User: The target is the (S)-ureidoglycine aminohydrolase cupin domain-containing protein from Micrococcales.

Target sequence: MTAAGTAPVPEPVEGPGARLPSVPEPVEGPGARLPSVPEPVEGPGARLPAAGRSVTDADLVLTHEPLPAAEVVAGAPTTAIAVLDGTGDREVGIWEMTPGTATDTEADELFVVLSGRATIAFEDPALADLEIGPGSVVRLAEGMRTTWTVTETLRKVYIA

Starting minibinder: QRSTLDPIKYEFVKEKLKEILEKEGGKLTIDEIANKFQQFKHHLQVKKILKEILEDEGIKIKGQ

Here is the predicted structure of the unmutated complex.
Amino acid sequence: MTAAGTAPVPEPVEGPGARLPSVPEPVEGPGARLPSVPEPVEGPGARLPAAGRSVTDADLVLTHEPLPAAEVVAGAPTTAIAVLDGTGDREVGIWEMTPGTATDTEADELFVVLSGRATIAFEDPALADLEIGPGSVVRLAEGMRTTWTVTETLRKVYIA
Amino acid sequence: QRSTLDPIKYEFVKEKLKEILEKEGGKLTIDEIANKFQQFKHHLQVKKILKEILEDEGIKIKGQ
């Protein structure tokens, strides 16, 4: 049973054509063109894309490490993190966890799932389980005690 | 706002910090040390824990 306590989805603003770059006419969507994709980035060497450039899921190869054994409830999950922007008061990055079950104490963050499947159980405060997958937008607050059960390697972009 | 509400993370980071200091001394910055951790959901979380440990243990490193 997933939690329905997500904050209201912001009202969609008028589409991207309102004030955005002078792309005159979408021609099959900009994401269809490949050559400007940066080289895959490993581990802590991840880079914020330059203005007008992008990083896509296929370009990010992350170096995983096992979670601390005391956090692991089941399986042998591993995680990896790549910081894309950490120079200001906020951090933007990519986090990934392989299948398994582990506990955590959360920090403030907003994340969007890029790929994978997981359930987040909220132990303190006690809230309904969240089932998450691609496109899920989730907010976590500092101090929440959670248990993550990952069934398909979960990759998320986070803002903290 | 102590991250010792998660003693597992605190002790994990403390153990690894001691290994790093044994090998590198105080030569690395807090950012460089934090970058050695892949087990956390973001870099800011690791830095917060590192700062608490450094204060609790009275340890000095470059830039702290």

Model: Every structure and effect described here comes from prediction, not measurement.

User: With the starting design as the template, does the binder gain or lose affinity with I8L+F40M+L44M?

Model: It loses predicted affinity. In the binder's first helix, I8 rests against target A70 and E71, while L8 reaches only A70. Loop residue 40 still just grazes target I81 and W95. In the third helix, M44 keeps the backbone hydrogen bond to target E91 and adds contact with R90. Thinner packing at position 8 may contribute, but the three effects can't be separated.

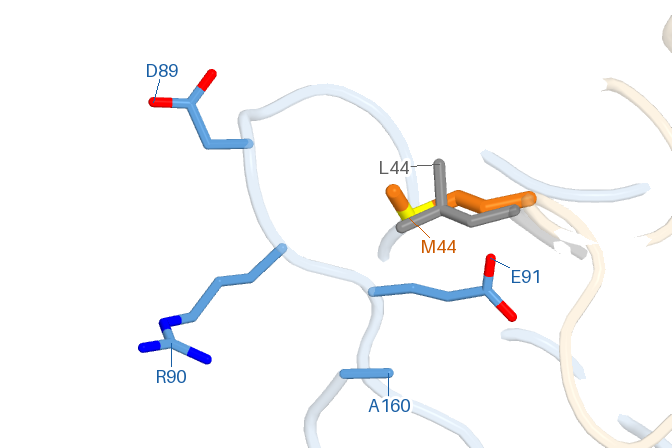
L44M near target D89, R90, E91 and A160, with the old side chain gray, the new one orange and target residues blue. These views use one predicted model apiece and draw its polar contacts as dashes; the text follows the consensus of the predictions, so the two can differ.

User: How does D6E+F12Y compare with the template?

Model: It is predicted to bind worse. Binder loop residue D6 forms a hydrogen bond with target T105 and a salt bridge with R145. E6 still touches T105 but loses both bonds, suggesting that the longer acid fits poorly. In the first helix, Y12 lies against target P68 as F12 does.

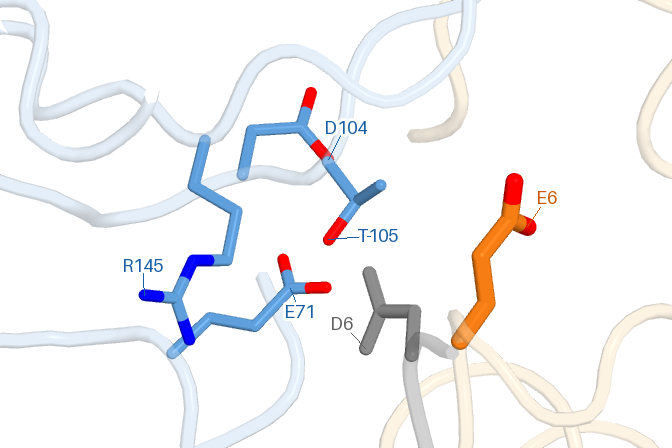
D6E beside target E71, D104, T105 and R145.

User: Does Q1S+K9M+N35R enhance affinity?

Model: No, predicted affinity is greatly diminished. In the template, Q1 brushes target E142, N35 touches target P44, and first-helix K9 forms salt bridges with target E71 and D104. The candidate can't be placed reliably, so its contacts are unknown. Methionine has no charge to offer those two acids, which is a plausible cause.

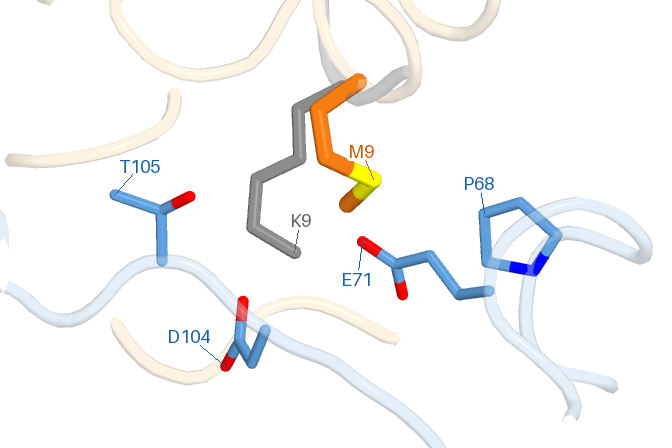
K9M with target P68, E71, D104 and T105.

User: Would F12D+L44E be preferred over the template?

Model: No, the template is expected to bind far better. Its F12 covers target P68, and its L44 leans on target E91. No dependable binding mode emerges for the candidate. Aspartate probably makes a poor partner for the proline ring, and E44 may repel the target's glutamate.

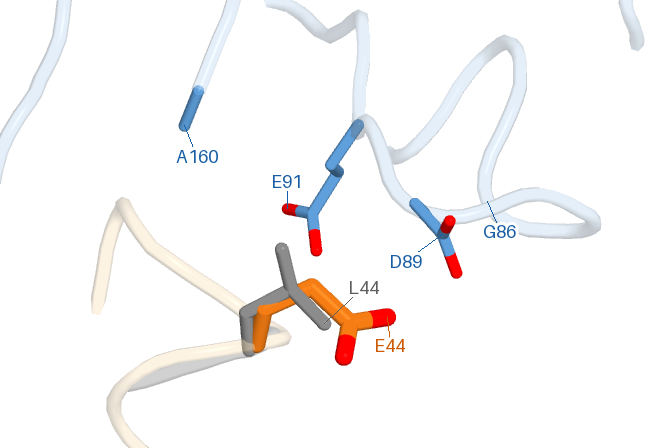
L44E laid onto the template's pose, near target G86, D89, E91 and A160.

User: Is affinity gained or lost with I8L+K9R?

Model: Much of the predicted affinity is lost, and the binder's placement becomes uncertain. Arginine keeps the positive charge, but its broad tip may not fit between target E71 and D104 as lysine does. I8L, beside target A70, also appears in an earlier weaker candidate and may share the blame.

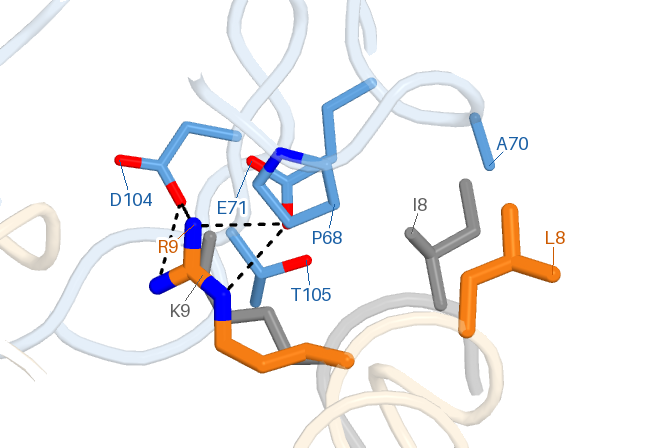
I8L+K9R with target P68, A70, E71, D104 and T105.

User: Following Q1H+F40Y+K48R, how does binding compare?

Model: Modelled binding is worse. Binder H1 loses a faint contact with target E142, while R48 preserves the salt bridge to it. Y40 skims more of the target, including P68 and E71, without settling against it. Binder K9 also loses its bridge to target E71, which may explain the decline.

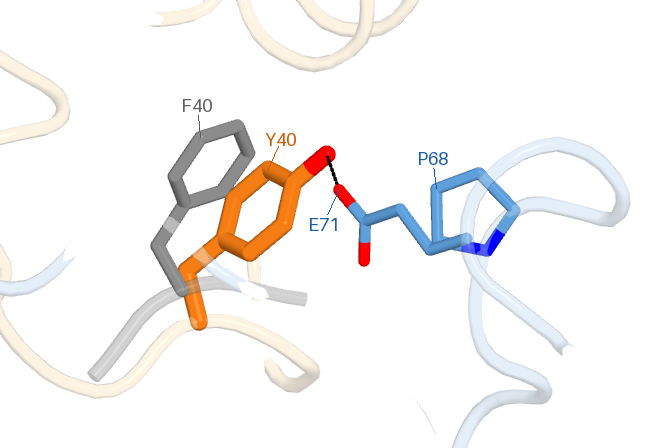
F40Y near target P68 and E71.

User: Does Q1K+K9N+Q39V show enhanced affinity?

Model: No, computed affinity falls sharply, with no trustworthy bound arrangement. Short, neutral N9 cannot reproduce the salt bridges to target E71 and D104. Binder loop residue Q39 lies along target E65, L67 and P68, a stretch that valine may be too short to span.

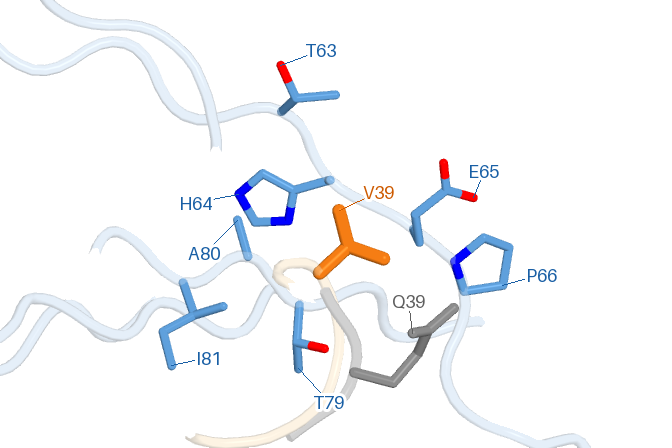
Q39V overlaid on the template's pose, near target E65, P66, T79 and I81.

User: Would H42S+H43L be preferred for engaging the target?

Model: Yes, it is predicted to bind better and becomes the template. Binder loop residue H42 touches target A107, Y158 and A160, whereas S42 keeps only Y158. In the third helix, L43 retains the contact with target V83 and the backbone hydrogen bond to E91. Nearby, binder F40 settles against target P68, and the loop's hydrogen bonds to target T79 and I81 rearrange. Serine may give the loop room and leucine may suit the nonpolar valine, but neither mutation is tested alone.

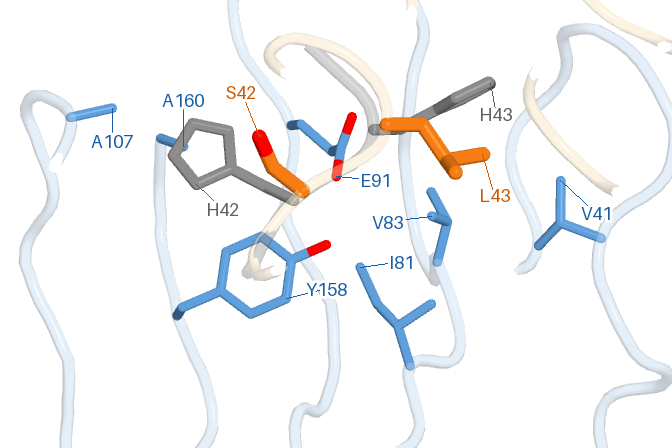
H42S+H43L among target V83, E91, A107, Y158 and A160.

User: Does F12L+K41W gain or lose affinity against this new template?

Model: It loses heavily in the prediction, leaving its contacts unresolved. Binder loop residue K41 lies against target W95 and W148 while forming salt bridges with D104 and E106. Lysine offers both a slim hydrocarbon chain and a charged tip, so bulky, neutral tryptophan is probably a poor substitute. F12L also removes the aromatic ring from beside target P68.

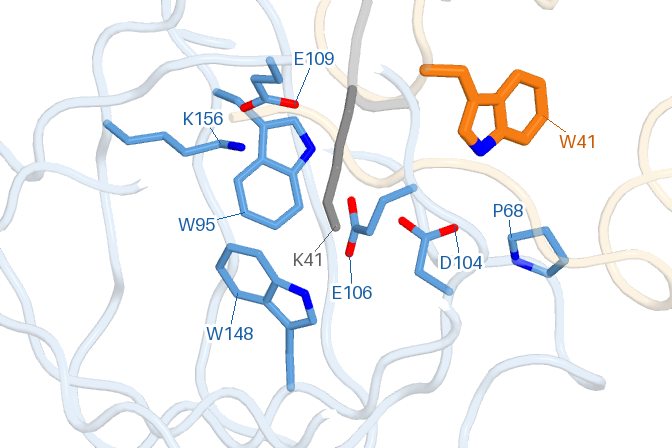
K41W laid onto the template's pose, among target W95, D104, E106 and W148.

User: How does the binder fare with Q1Y+F40L?

Model: It is modelled to bind far worse. L40 still meets target P68, but Y1 makes no lasting contact, and binder K48 loses its salt bridge to target E142. Binder K41 also comes near the like-charged target K156. These modest changes don't clearly explain so large a drop.

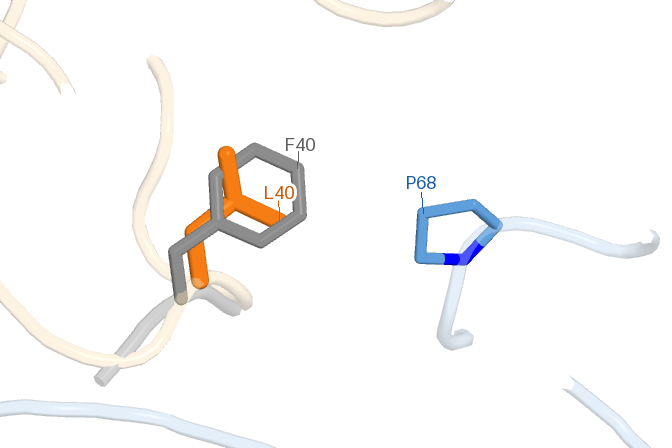
F40L beside target P68.

User: Is affinity enhanced by D6E+F37H?

Model: No, expected affinity is much diminished, and the candidate has no reliable placement. In the template, D6 touches target T105 close to the acids E71 and D104, while loop residue F37 grazes target I81. Both candidates with D6E fare worse, hinting that a longer acid is unwelcome, though F37H may contribute here.

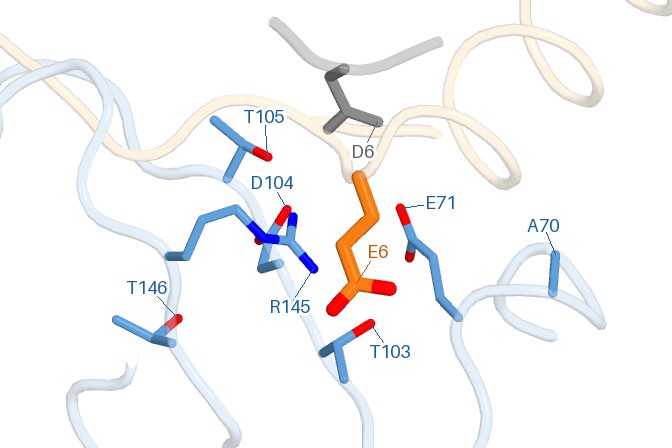
D6E overlaid on the template's pose, near target E71, D104, T105 and R145.

User: Would you favor S42N+L43Q over the template?

Model: No, the template binds better in the prediction. N42 adds target A160 to the existing Y158 contact, and Q43 adds packing against target E91 while keeping V83. Touching more residues doesn't help here, perhaps because polar amides are a poor match for alanine and valine.

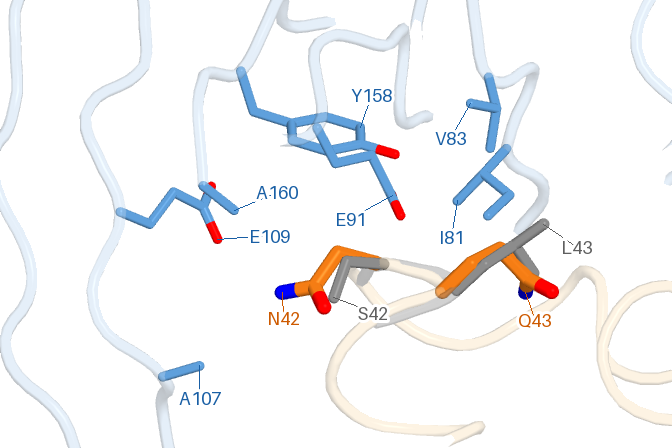
S42N+L43Q with target V83, E91, Y158 and A160.

User: Does D31L+Q39F+Q45S raise or lower affinity?

Model: It lowers predicted affinity. Binder positions 31 and 45 make at most glancing contact before or after. F39 covers target E65, L67 and P68 but lacks Q39's hydrogen bonds to target P66 and T79, and binder F40 loses its packing against target P68. The added ring may not repay those losses.

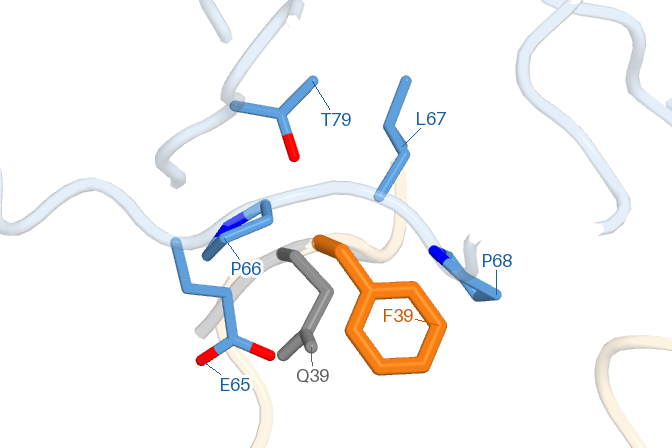
Q39F along target E65, P66, L67, P68 and T79.

User: After K9R+D31L, how does binding compare?

Model: It is computed to be far worse, with no settled position on the target. Second-helix D31 only brushes target P44, whereas K9 bridges target E71 and D104. Both candidates with K9R drop steeply, suggesting that shape matters here as well as charge.

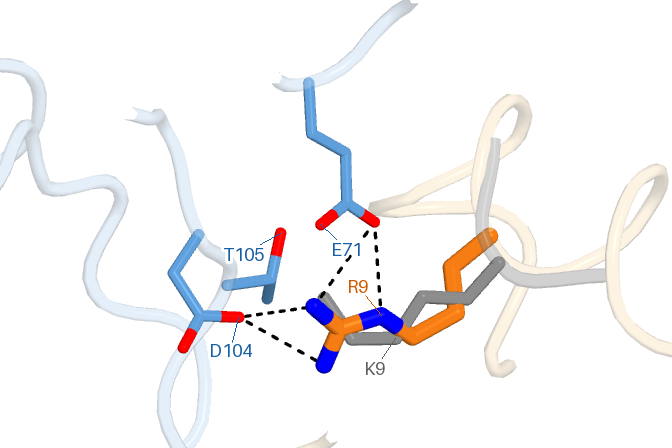
K9R beside target E71, D104 and T105.

User: Does T4P+N35Q+L43K enhance affinity?

Model: Yes, predicted affinity is enhanced, and this candidate becomes the template. Binder loop position 4 makes no stable contact either way, and second-helix position 35 trades a light touch on target E42 and G43 for one on V83. K43 keeps the target V83 contact and the backbone bond to E91, and its long chain also reaches target I81. Binder L5 now meets target E142, and binder D6 regains the hydrogen bond to target T105 that was lost with H42S+H43L. Proline may steady that loop and lysine may extend the packing, but the credit belongs to the set.

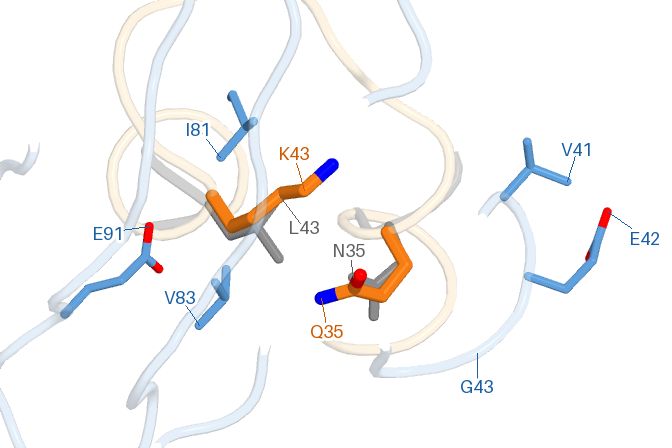
N35Q+L43K near target E42, G43, I81, V83 and E91.

User: Would F12L+K43Q be preferred over that template?

Model: No, the template is expected to bind better. L12 only skims target P68, and Q43 keeps target V83 and E91 but loses I81. The binder shifts, and its F40 also loses packing against target P68. Weaker coverage of both nonpolar patches is a likely cause.

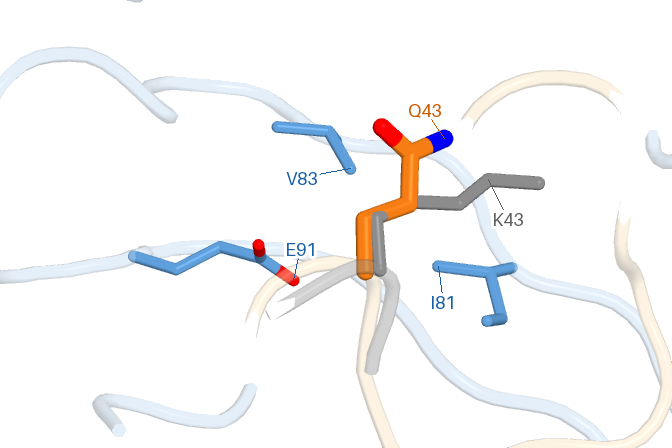
K43Q with target I81, V83 and E91.

User: Which design is best overall, and what does this target want from a binder?

Model: The best carries T4P+N35Q+H42S+H43K. It is predicted to bind far better than the start, with a confidently modelled interface.

Final sequence: QRSPLDPIKYEFVKEKLKEILEKEGGKLTIDEIAQKFQQFKSKLQVKKILKEILEDEGIKIKGQ

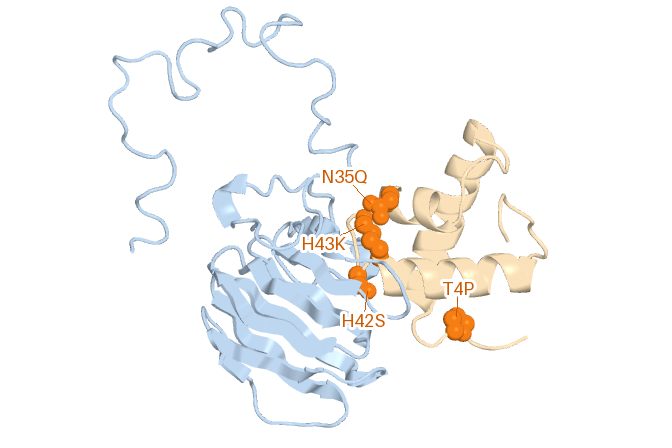
The final complex, with the target pale blue, the binder pale orange and side chains that differ from the start as orange spheres.

Since mutations always come in groups, preferences at single positions are inferences. The predictions favor two binder lysines facing the target's acids: K9 at E71 and D104, and K41 at D104 and E106, with its chain against target W95 and W148. They favor phenylalanines at binder positions 12 and 40 around target P68, and hydrogen-bonding glutamines at 38 and 39 along target E65, P66, T79 and I81.

A small residue at binder position 42 appears to suit target Y158 when paired with aliphatic reach at 43, from leucine against target V83 or lysine against both V83 and I81. The backbone of binder residues 43 and 44 holds target E91, and the short binder D6 suits target T105.

The predictions argue against replacing K9, even with arginine, or K41. They also disfavor lengthening D6, exchanging F12 or F40, placing acids at 12 and 44, and putting glutamine at 43.